# Swaps in an antibody Fv modelled against muconolactone Delta-isomerase

The target was a bacterial muconolactone Delta-isomerase.

Target sequence: MLFHVRMDVTIPPELDPDVRTRLVAEERERALDLQRSGVWPQLWRIVGKYSNISIFDVTTGDELHTLLSSLPLFPYMTIEVTALATHPSKLMP

Starting Fv, numbered sequentially along each chain: VH: EVHLVESGGGLVQPGRSLRLSCAASGFTFDDYAMHWVRQAPGKGLEWVSDIDVDDSDTGYADSVKGRFTVSRDNAKNSLYLQMNSLRGEDTAIYYCAKNNYPLGGSGLIEMNVWGQGTTVTVSS VL: DIQMTQSPILLSASVGDRVTITCRASQSISLYLNWYQQRTNGSPRLLIYAAKILKSGVPSRFSGSGSGTDFTLTINSLQPDDEADYYCQQGESGLPPTFGAGTRLEIK

This is the structural model for those sequences.
């Protein structure tokens, strides 16, 4: 099942710069793991913002939540989720 | 580069106490929750205890509650397990393990780095 | 506490085989499940987290599947270095972590 996910990241400016650097590096590593597994097939930068538009491919909202909540930057994200279904006008493979 | 080294194991009589240490290096110790996990001879893994980053939030397995106390010294990059009223069934290899990132926000507990273990033998 | 039932206890297979190890939770744990490898005289090593996510540096012949109560670790094209004990672990925050009893994988 596909989910459209928008993640807007706001890291507090008072966060220790070394902690910030480490969190960003760990976020990158975790994001690569998820993409390699196939659960995160689309990841796009929103131009001009520390934000992304993503497509996740998982079975349930519980699975999606588990993966999103495991991201190092999760406490600093505002996340919007839209569940997707097959459109009847979609060209078949 | 991330290393955990346990020490303080040994042979002790039942009813006695022992204090285990875990020295951490290669990461910012203060930023991670830590675990103790044990393995009795020929047996599987058993979670024993965990501690959050500021030692205000601790957890214990029912088999050790009231007898074991976990603590940490962030200035020394060290994790401790005080084991009191030791029993034969506490005989095991004791591992320390580093939890996953982020701090306090993750719904998943994953132990992504483990030490080599220290052996505790409780025998008369 | 959540009980983790792991099977088989002992598994014997040949190099090149596909093997599966199963883990059942006593209640739903969503994707809050990890898999560990422990070679003889070694420490546990994280292989798979969140039931299906392969840890960086783990060979792609390892895979995880399942959600809720039933989980599977699969090893494709067994290699000699895969001889080890394997453990599942439930890891939902707010609950005491628990491990399966383990599966010993022997290579013939």
């Amino acid at each position: 099942m596909l989910f459209h996910v928008r993640m807007d990241v706001t890291i507090p400016p008072e966060l220790d710069p070394d902690v910030r650097t480490r969190l960003v590096a760990e976020e990158r590593e975790r994001a690569l793991d998820l993409q390699r597994s196939g659960v995160w097939p689309q990841l796009w930068r929103i131009v001009g913002k520390y934000s992304n538009i993503s497509i996740f491919d998982v079975t349930t909202g519980d699975e999606l939540h588990t993966l999103l909540s495991s991201l190092p930057l999760f406490p600093y994200m505002t996340i919007e989720v839209t569940a997707l279904a097959t459109h009847p006008s979609k060209l078949m493979p | 580069e991330v290393h955990l080294v346990e020490s303080g194991g040994g042979l002790v009589q039942p009813g006695r106490s022992l204090r285990l240490s875990c020295a951490a290096s290669g990461f910012t110790f203060d930023d991670y929750a830590m675990h103790w996990v044990r393995q009795a001879p020929g047996k599987g893994l058993e979670w024993v205890s965990d501690i959050d980053v500021d030692d205000s939030d601790t957890g214990y397995a029912d088999s050790v509650k009231g007898r074991f106390t976990v603590s940490r010294d962030n200035a020394k990059n060290s994790l401790y397990l005080q084991m009191n009223s030791l029993r034969g069934e506490d005989t095991a290899i004791y591992y320390c393990a580093k939890n996953n990132y982020p701090l306090g926000g993750s719904g998943l507990i994953e132990m992504n780095v483990w030490g080599q273990g220290t052996t505790v033998t409780v025998s008369s | 506490d959540i009980q983790m039932t792991q099977s088989p206890i002992l598994l014997s297979a040949s190099v090149g085989d596909r093997v599966t190890i199963t883990c059942r939770a006593s209640q739903s744990i969503s994707l809050y499940l990890n898999w560990y490898q422990q070679r003889t005289n070694g420490s546990p090593r994280l292989l798979i987290y969140a039931a299906k996510i392969l840890k960086s540096g783990v060979p792609s012949r390892f895979s995880g599947s399942g959600s809720g109560t039933d989980f599977t670790l699969t090893i494709n094209s067994l290699q000699p270095d895969d001889e080890a004990d394997y453990y599942c672990q439930q890891g939902e925050s707010g609950l005491p972590p628990t491990f399966g009893a383990g599966t010993r994988l022997e290579i013939k």

Every structure and binding outcome here was predicted, and none was measured.

## 1. VH Tyr32Leu/Gly107Ser and VL Ala50Asp

VH Tyr32 hydrogen-bonded to the target's Glu26, while VH Gly107 grazed target Ser69 and VL Ala50 grazed target Leu67. Given these swaps, the variant was expected to bind less well than the starting design, which remained the working design. No reliable pose emerged. A lost hydrogen bond or a charge beside leucine could each have been responsible.

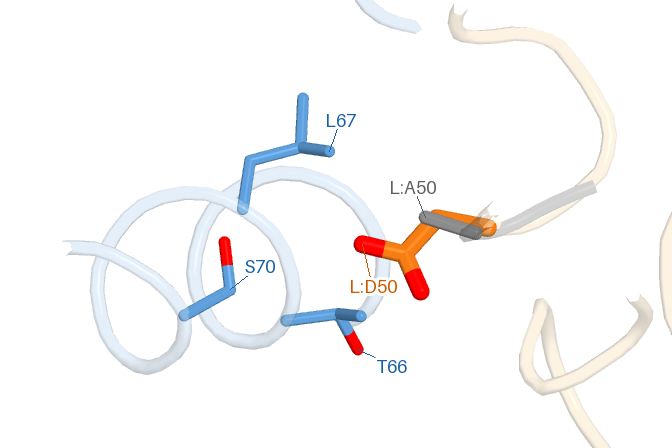
VL Ala50Asp near Thr66, Leu67 and Ser70, with the old side chain gray, the new one orange and target residues blue. Here and below, any dashes link polar atoms that lie close in one sampled model; the text counts only contacts that most of the models share.

## 2. VH Tyr32His/Tyr101His and VL Tyr49Phe

VH Tyr32 bonded to target Glu26, and VH Tyr101 rested on Pro72. VL Tyr49, a framework residue, hydrogen-bonded to the target's Arg30 and Asp33 and lay against both and Leu34. Predicted binding was about level with the working design, which was retained. VH His32 only brushed Glu26, VH His101 lay against Ser70, and VL Phe49 kept packing without hydrogen bonds. Gains elsewhere, including a salt bridge from VL Lys55 to target Glu29, may have offset the losses.

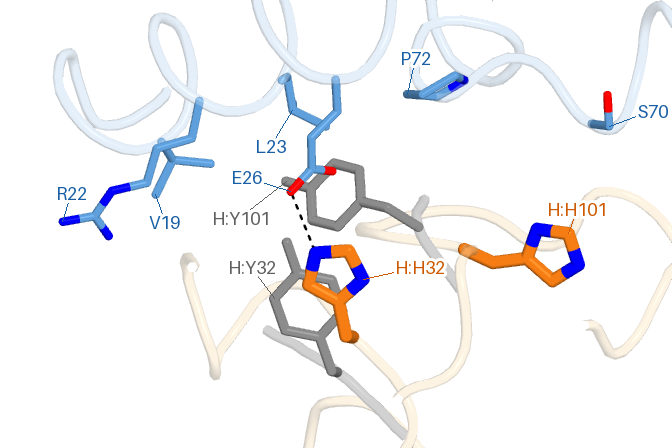
VH Tyr101His/Tyr32His with target Arg22, Leu23, Glu26, Ser70 and Pro72.

## 3. VH Glu110Gln and VL Tyr32Thr/Tyr49Gln

VH Glu110 formed a salt bridge with target Arg30, which VL Tyr49 also held, and VL Tyr32 leaned on Thr66. When these swaps were modelled, the complex was destabilized, and they were dropped. The Fv could not be placed with confidence, perhaps because a charge and two aromatic surfaces had gone at once.

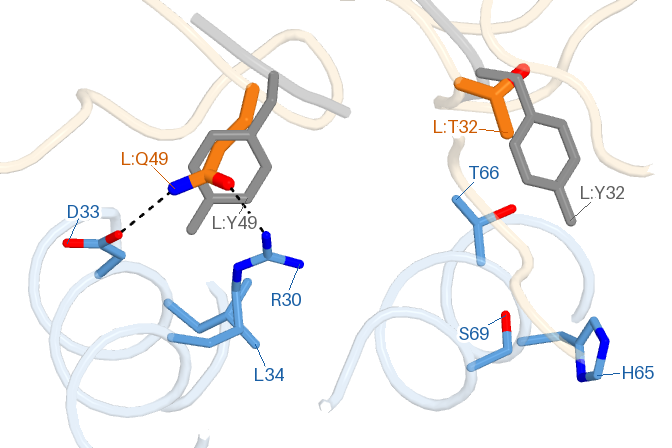
VL Tyr49Gln/Tyr32Thr with target Arg30, Asp33, Leu34 and Thr66.

## 4. VH Pro102Ser

VH Pro102, in CDR-H3, had no lasting contact with the target. The swap boosted predicted affinity and entered the working design. The serine made no steady contact either, but VL Ile53 and the VL Leu54 backbone reached target Ser37, and VL Lys55 paired with Glu29. VL Tyr49 lost its hydrogen bond to Arg30. Removing proline's backbone constraint may have let the Fv settle differently.

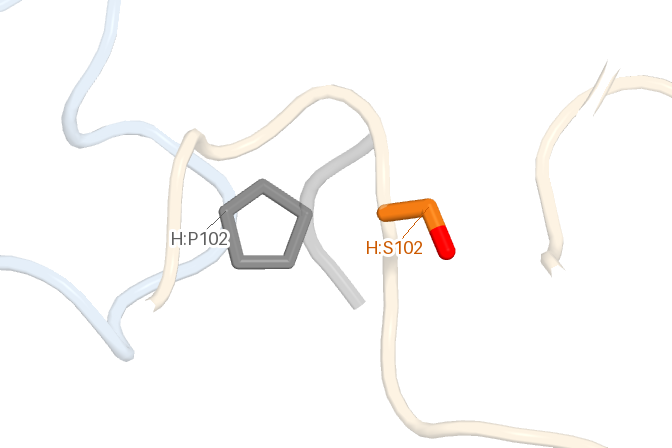
VH Pro102Ser, with the old binder laid onto the new pose and no target residue close enough to draw.

## 5. VH Gly104Asp

VH Gly104, in the same loop, also lacked a steady partner. The swap appeared to impair modelled binding and was discarded. The aspartate found no partner, although VH Leu103 gained packing on target Pro75. These contacts did not explain the loss.

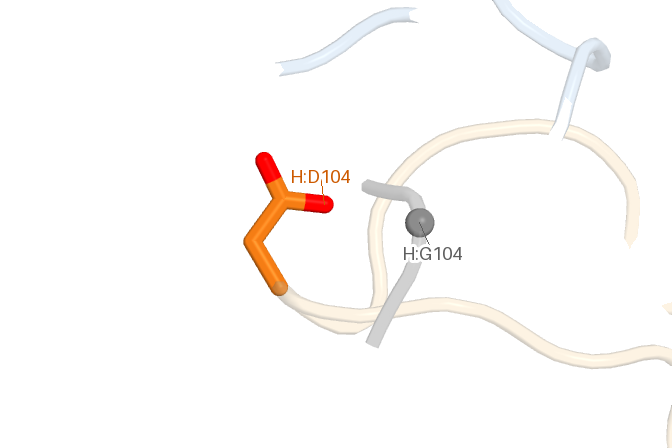
VH Gly104Asp, with the old binder laid onto the new pose and no target residue within drawing range.

## 6. VL Leu31Asp

VL Leu31, in CDR-L1, lay across the target's Glu63, Thr66 and Leu67. Given this swap, the variant was expected to fall far short of the working design. No credible pose was found. Aspartate probably failed twice over, removing nonpolar packing and bringing a negative charge close to Glu63.

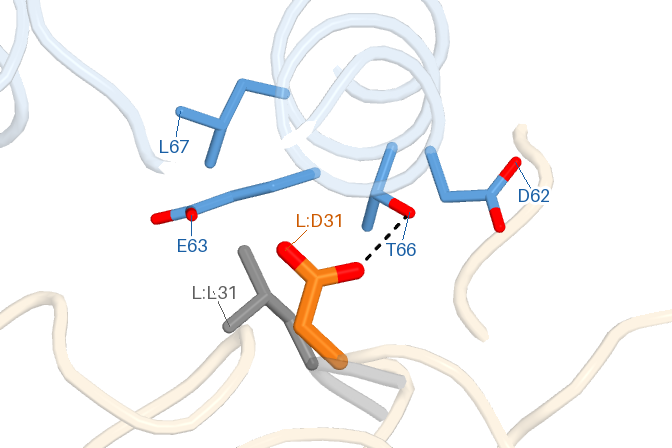
VL Leu31Asp with target Asp62, Glu63, Thr66 and Leu67.

## 7. VL Tyr32Phe/Tyr49Phe/Ala50Gly

VL Tyr32 rested on target Thr66, VL Tyr49 lay against Arg30 and Asp33 while hydrogen-bonding to the latter, and VL Ala50 skimmed Leu67. In predicted binding, the result was a loss relative to the working design. Both phenylalanines kept their packing, but the Asp33 bond and the light touch on Leu67 disappeared. VL Leu31 also left Leu67, and VL Leu54 lost its bond to Ser37. VL Tyr49Phe had been tolerated alongside other swaps in step 2, so the missing hydroxyl may not have been the whole cause.

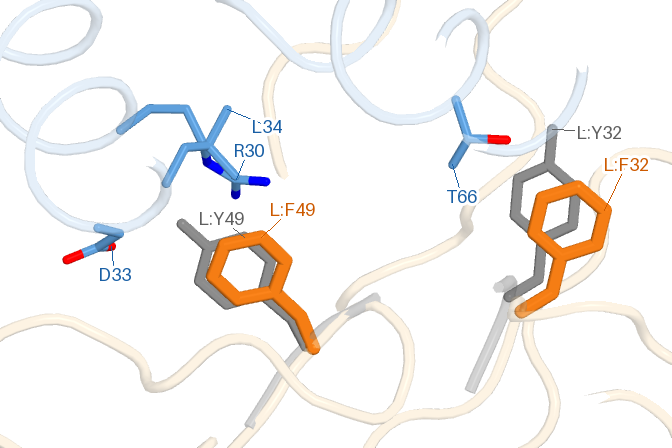
VL Tyr49Phe/Tyr32Phe with target Arg30, Asp33, Leu34 and Thr66.

## 8. VL Ala50Arg

VL Ala50, in CDR-L2, only just reached target Leu67. When arginine was modelled there, the complex was severely destabilized, and the alanine stayed. No dependable pose remained. A long cation probably fitted poorly beside Leu67 and near the target's Arg30, a reminder that slight contact need not mean spare room.

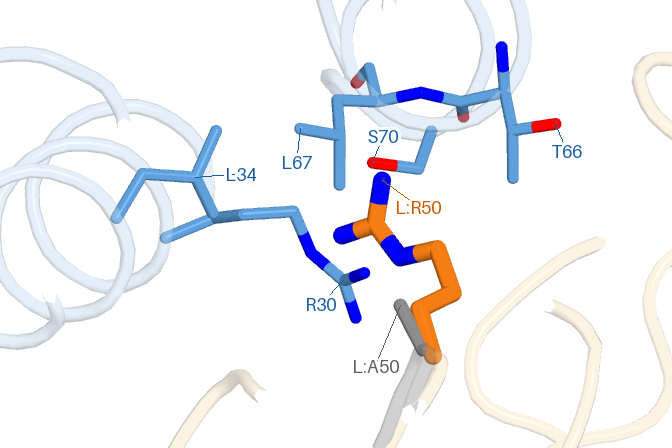
VL Ala50Arg laid onto the earlier design's pose, with target Arg30, Leu34, Thr66, Leu67 and Ser70.

## 9. VH Glu110Arg and VL Tyr32Lys

VH Glu110 paired with target Arg30, and VL Tyr32 covered Thr66. The swaps badly compromised predicted affinity and were rejected. The Fv had no convincing placement. Charge reversal opposite Arg30 was a likely cause, although the lysine's share could not be separated.

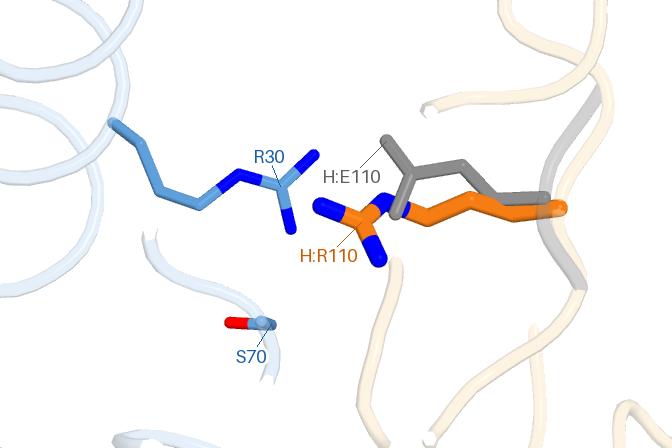
VH Glu110Arg laid onto the earlier design's pose, with target Arg30 and Ser70.

## 10. VH Gly105Asn and VL Tyr32Leu/Tyr49Arg

VH Gly105 brushed target Ser69, while VL Tyr32 met Thr66 and VL Tyr49 met Arg30 and Asp33. The swaps appeared to impair modelled binding greatly and were not kept. The pose was again uncertain. As in step 3, both VL rings had gone, and here a positive charge was also introduced beside Arg30.

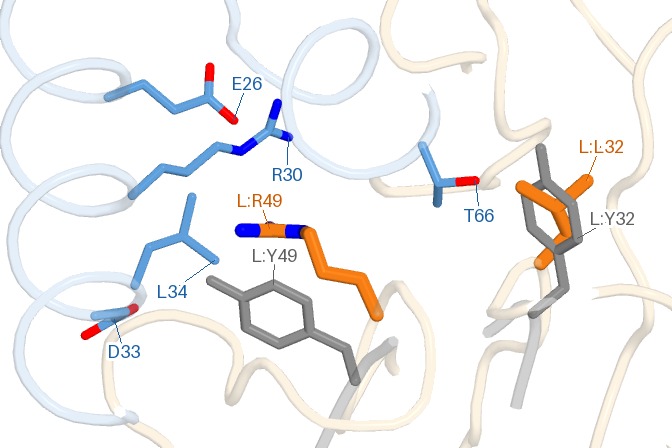
VL Tyr49Arg/Tyr32Leu with target Arg30, Asp33, Leu34 and Thr66.

## 11. VH Asn100Leu/Tyr101Leu

VH Asn100 grazed target Arg30, and VH Tyr101 by now rested on Leu23. Given the two leucines, the variant was expected to surpass the working design, and it took over that role. VH Leu100 lightly touched Glu26 and Arg30, while VH Leu101 packed against both and Pro72. VH Asp31 and VH Tyr32 gained packing on Arg22, and the VH Ser102 backbone bonded to Glu26. Charged side chains have nonpolar stems, and covering these may have seated the loop more closely.

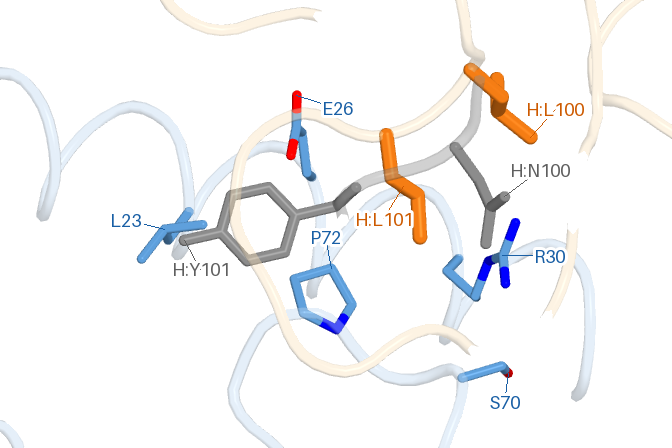
VH Tyr101Leu/Asn100Leu with target Leu23, Glu26, Arg30 and Pro72.

## 12. VH Asp31His/Leu103Trp and VL Leu31Gly

VH Asp31 lay against target Arg22 in a salt bridge, VH Leu103 touched Val19, and VL Leu31 spanned Glu63, Thr66 and Leu67. Predicted binding showed a large loss, leaving the working design unchanged. VH His31 still packed against Arg22, now with a hydrogen bond, and VH Trp103 still met Val19. VL Gly31 offered only a backbone bond to Thr66, and VH Leu101 left Pro72. Together with step 6, this suggested that the VL leucine's packing was hard to replace.

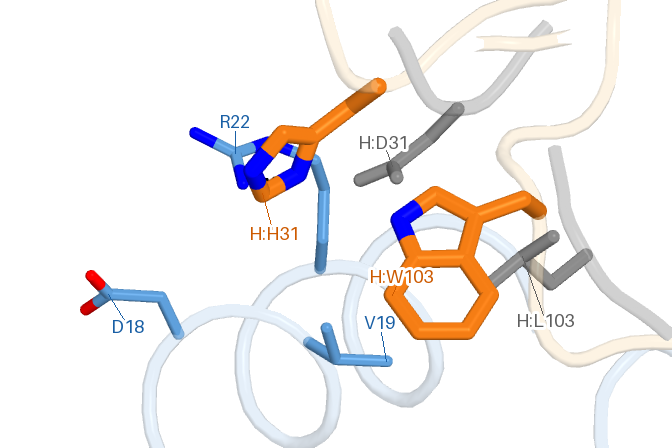
VH Leu103Trp/Asp31His with target Asp18, Val19 and Arg22.

## 13. VH Asp31Phe/Leu108Phe and VL Ser56Gly

VH Asp31 paired with target Arg22, VH Leu108 had no steady contact, and VL Ser56 bonded through its backbone to Asp33. When these swaps were modelled, the complex was stabilized, and all three joined the working design. VH Phe31 covered Val19 and Arg22, VH Phe108 reached Thr66 and Ser70, and VL Gly56 preserved the backbone bond. The added aromatic packing plausibly outweighed the lost salt bridge, along with VH Thr28's lost packing on Arg22 and VL Ser67's lost bond to Glu63. No single swap could be credited.

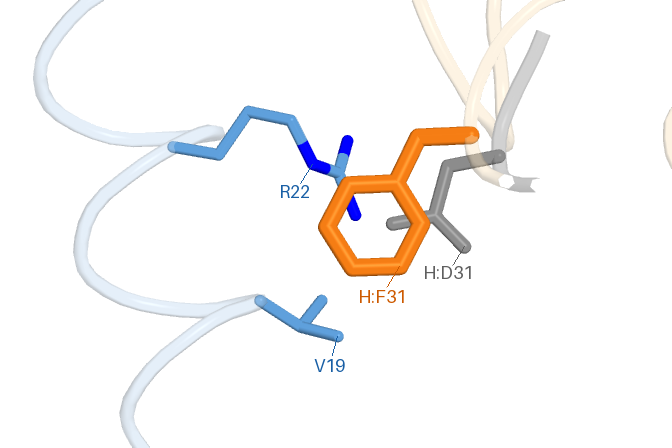
VH Asp31Phe with target Val19 and Arg22.

## 14. VH Leu101Glu/Ser102His

VH Leu101 lay against target Glu26 and Arg30. VH Ser102 now packed on Arg22, hydrogen-bonded to Arg22 and Glu26, and also held Glu26 through its backbone. The swaps sharply compromised predicted affinity and were dropped. The pose shifted: VH Glu101 moved to Ser70, and VH His102 bonded to the backbone of Leu71 and Pro72 while packing on Pro72 and Pro75. These contacts apparently could not replace the old ones, including the VH Glu110 salt bridge to Arg30.

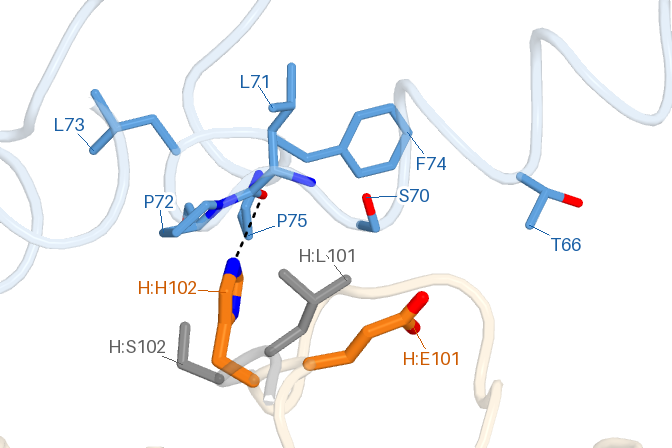
VH Ser102His/Leu101Glu, with the old binder laid onto the new pose, near target Ser70, Leu71, Pro72 and Pro75.

## 15. VH Ser102Leu and VL Ile29Val/Ile53Phe

VH Ser102 linked target Arg22 and Glu26, and VL Ile29 had no steady partner. VL Ile53 nestled among Asp33, Leu34, Ser37, Val39 and Leu67. The swaps appeared to weaken modelled binding drastically and were set aside. No trustworthy pose resulted. The ring may have crowded the isoleucine's niche, but the serine hydroxyl was lost too.

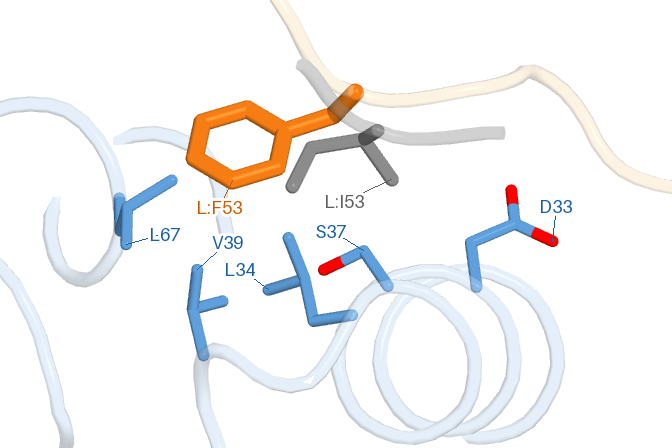
VL Ile53Phe with target Asp33, Leu34, Ser37, Val39 and Leu67.

## 16. VH Ser102Lys

VH Ser102 was hydrogen-bonded to target Arg22 and Glu26. Given lysine instead, the variant was expected to fall short of the working design. The lysine made no lasting contact, even with the acidic Glu26. This lone swap suggested that the site suited a short hydroxyl able to both donate and accept hydrogen bonds.

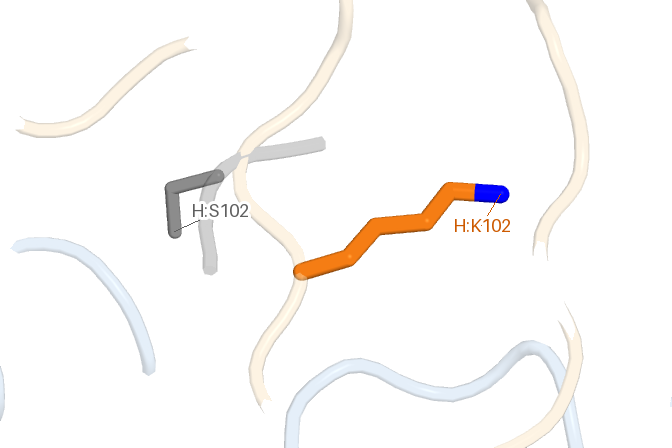
VH Ser102Lys, with the old binder laid onto the new pose and no target residue near enough to show.

## 17. VH Leu101Asp/Ser102Leu and VL Ala50Ser

VH Leu101 covered target Glu26 and Arg30, VH Ser102 bonded to Arg22 and Glu26, and VL Ala50 skimmed Leu67. Predicted binding fell far below that of the working design. VH Asp101 formed a salt bridge with Arg30, but VH Glu110 lost its own. VH Leu102 packed on Arg22, Leu23 and Glu26 without hydrogen bonds, and VL Ser50 still skimmed Leu67. Merely relocating a salt bridge probably could not repay the lost bonds.

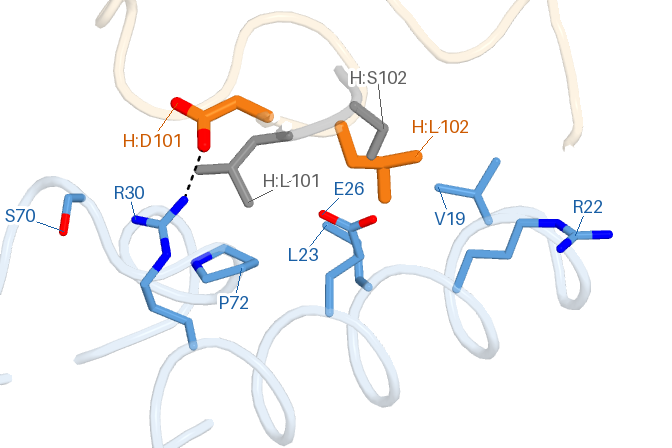
VH Ser102Leu/Leu101Asp with target Arg22, Leu23, Glu26 and Arg30.

## 18. VH Tyr32Phe/Ser106Leu and VL Lys55Pro

VH Tyr32 rested on target Arg22 and bonded to Glu26, VH Ser106 bonded to the backbone of Ser69 and Ser70, and VL Lys55 grazed Asp33. When these swaps were modelled, the complex was destabilized, and they were discarded. VH Phe32 only brushed its partners, VH Leu106 had no steady contact, and VL Pro55 still grazed Asp33. The two missing hydroxyls were a plausible cause.

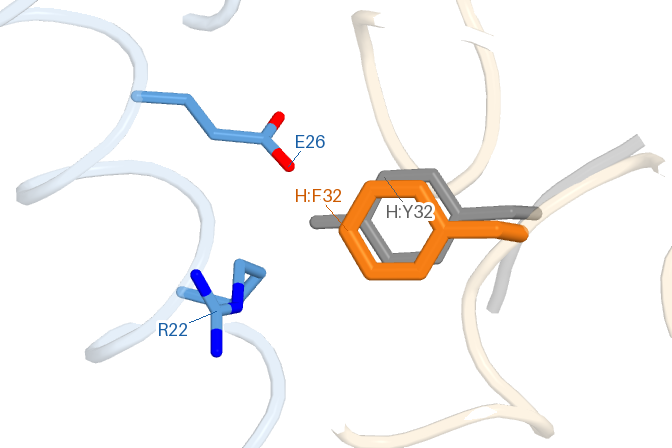
VH Tyr32Phe with target Arg22 and Glu26.

## What the target wants from a binder

The best design came from step 13 and carried VH Asp31Phe/Asn100Leu/Tyr101Leu/Pro102Ser/Leu108Phe and VL Ser56Gly. It was predicted to bind far better than the starting Fv, with moderate confidence in its interface.

Final sequence: VH: EVHLVESGGGLVQPGRSLRLSCAASGFTFDFYAMHWVRQAPGKGLEWVSDIDVDDSDTGYADSVKGRFTVSRDNAKNSLYLQMNSLRGEDTAIYYCAKNLLSLGGSGFIEMNVWGQGTTVTVSS VL: DIQMTQSPILLSASVGDRVTITCRASQSISLYLNWYQQRTNGSPRLLIYAAKILKGGVPSRFSGSGSGTDFTLTINSLQPDDEADYYCQQGESGLPPTFGAGTRLEIK

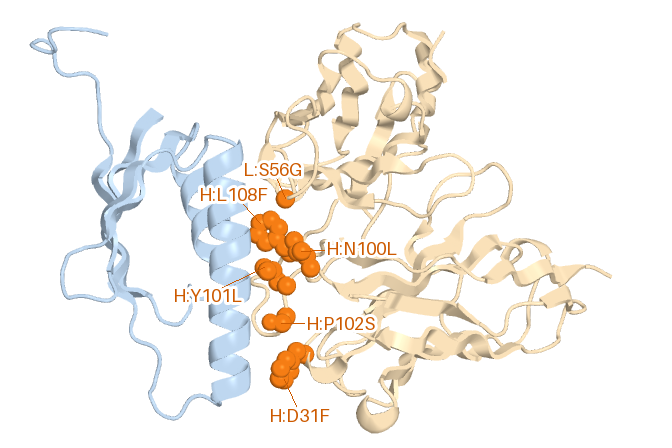
The final complex, with the target pale blue, the binder pale orange and the changed side chains as orange spheres.

Along the target helix bearing Val19, Arg22, Glu26 and Arg30, the predictions favored nonpolar cover from VH Phe31 and VH Leu101, hydroxyls from VH Tyr32 and VH Ser102, and an acid at VH Glu110. Around target Asp33 to Val39, they favored a ring at VL Tyr49, aliphatic packing by VL Ile53 and backbone bonds from VL Leu54 and VL Gly56. From target Glu63 to Ser70, the preferred design packed with VL Leu31, VL Tyr32 and VH Phe108, paired VL Lys52 with Glu63, and bonded to the target backbone through VH Ser106.

Single swaps argued most clearly against aspartate at VL 31 or VH 104, arginine at VL 50 and lysine at VH 102. With less certainty, combined swaps argued against acids at VH 101, other large residues at VH 102, removing the rings at VL 32 and VL 49, and placing positive charge opposite the target's Arg30.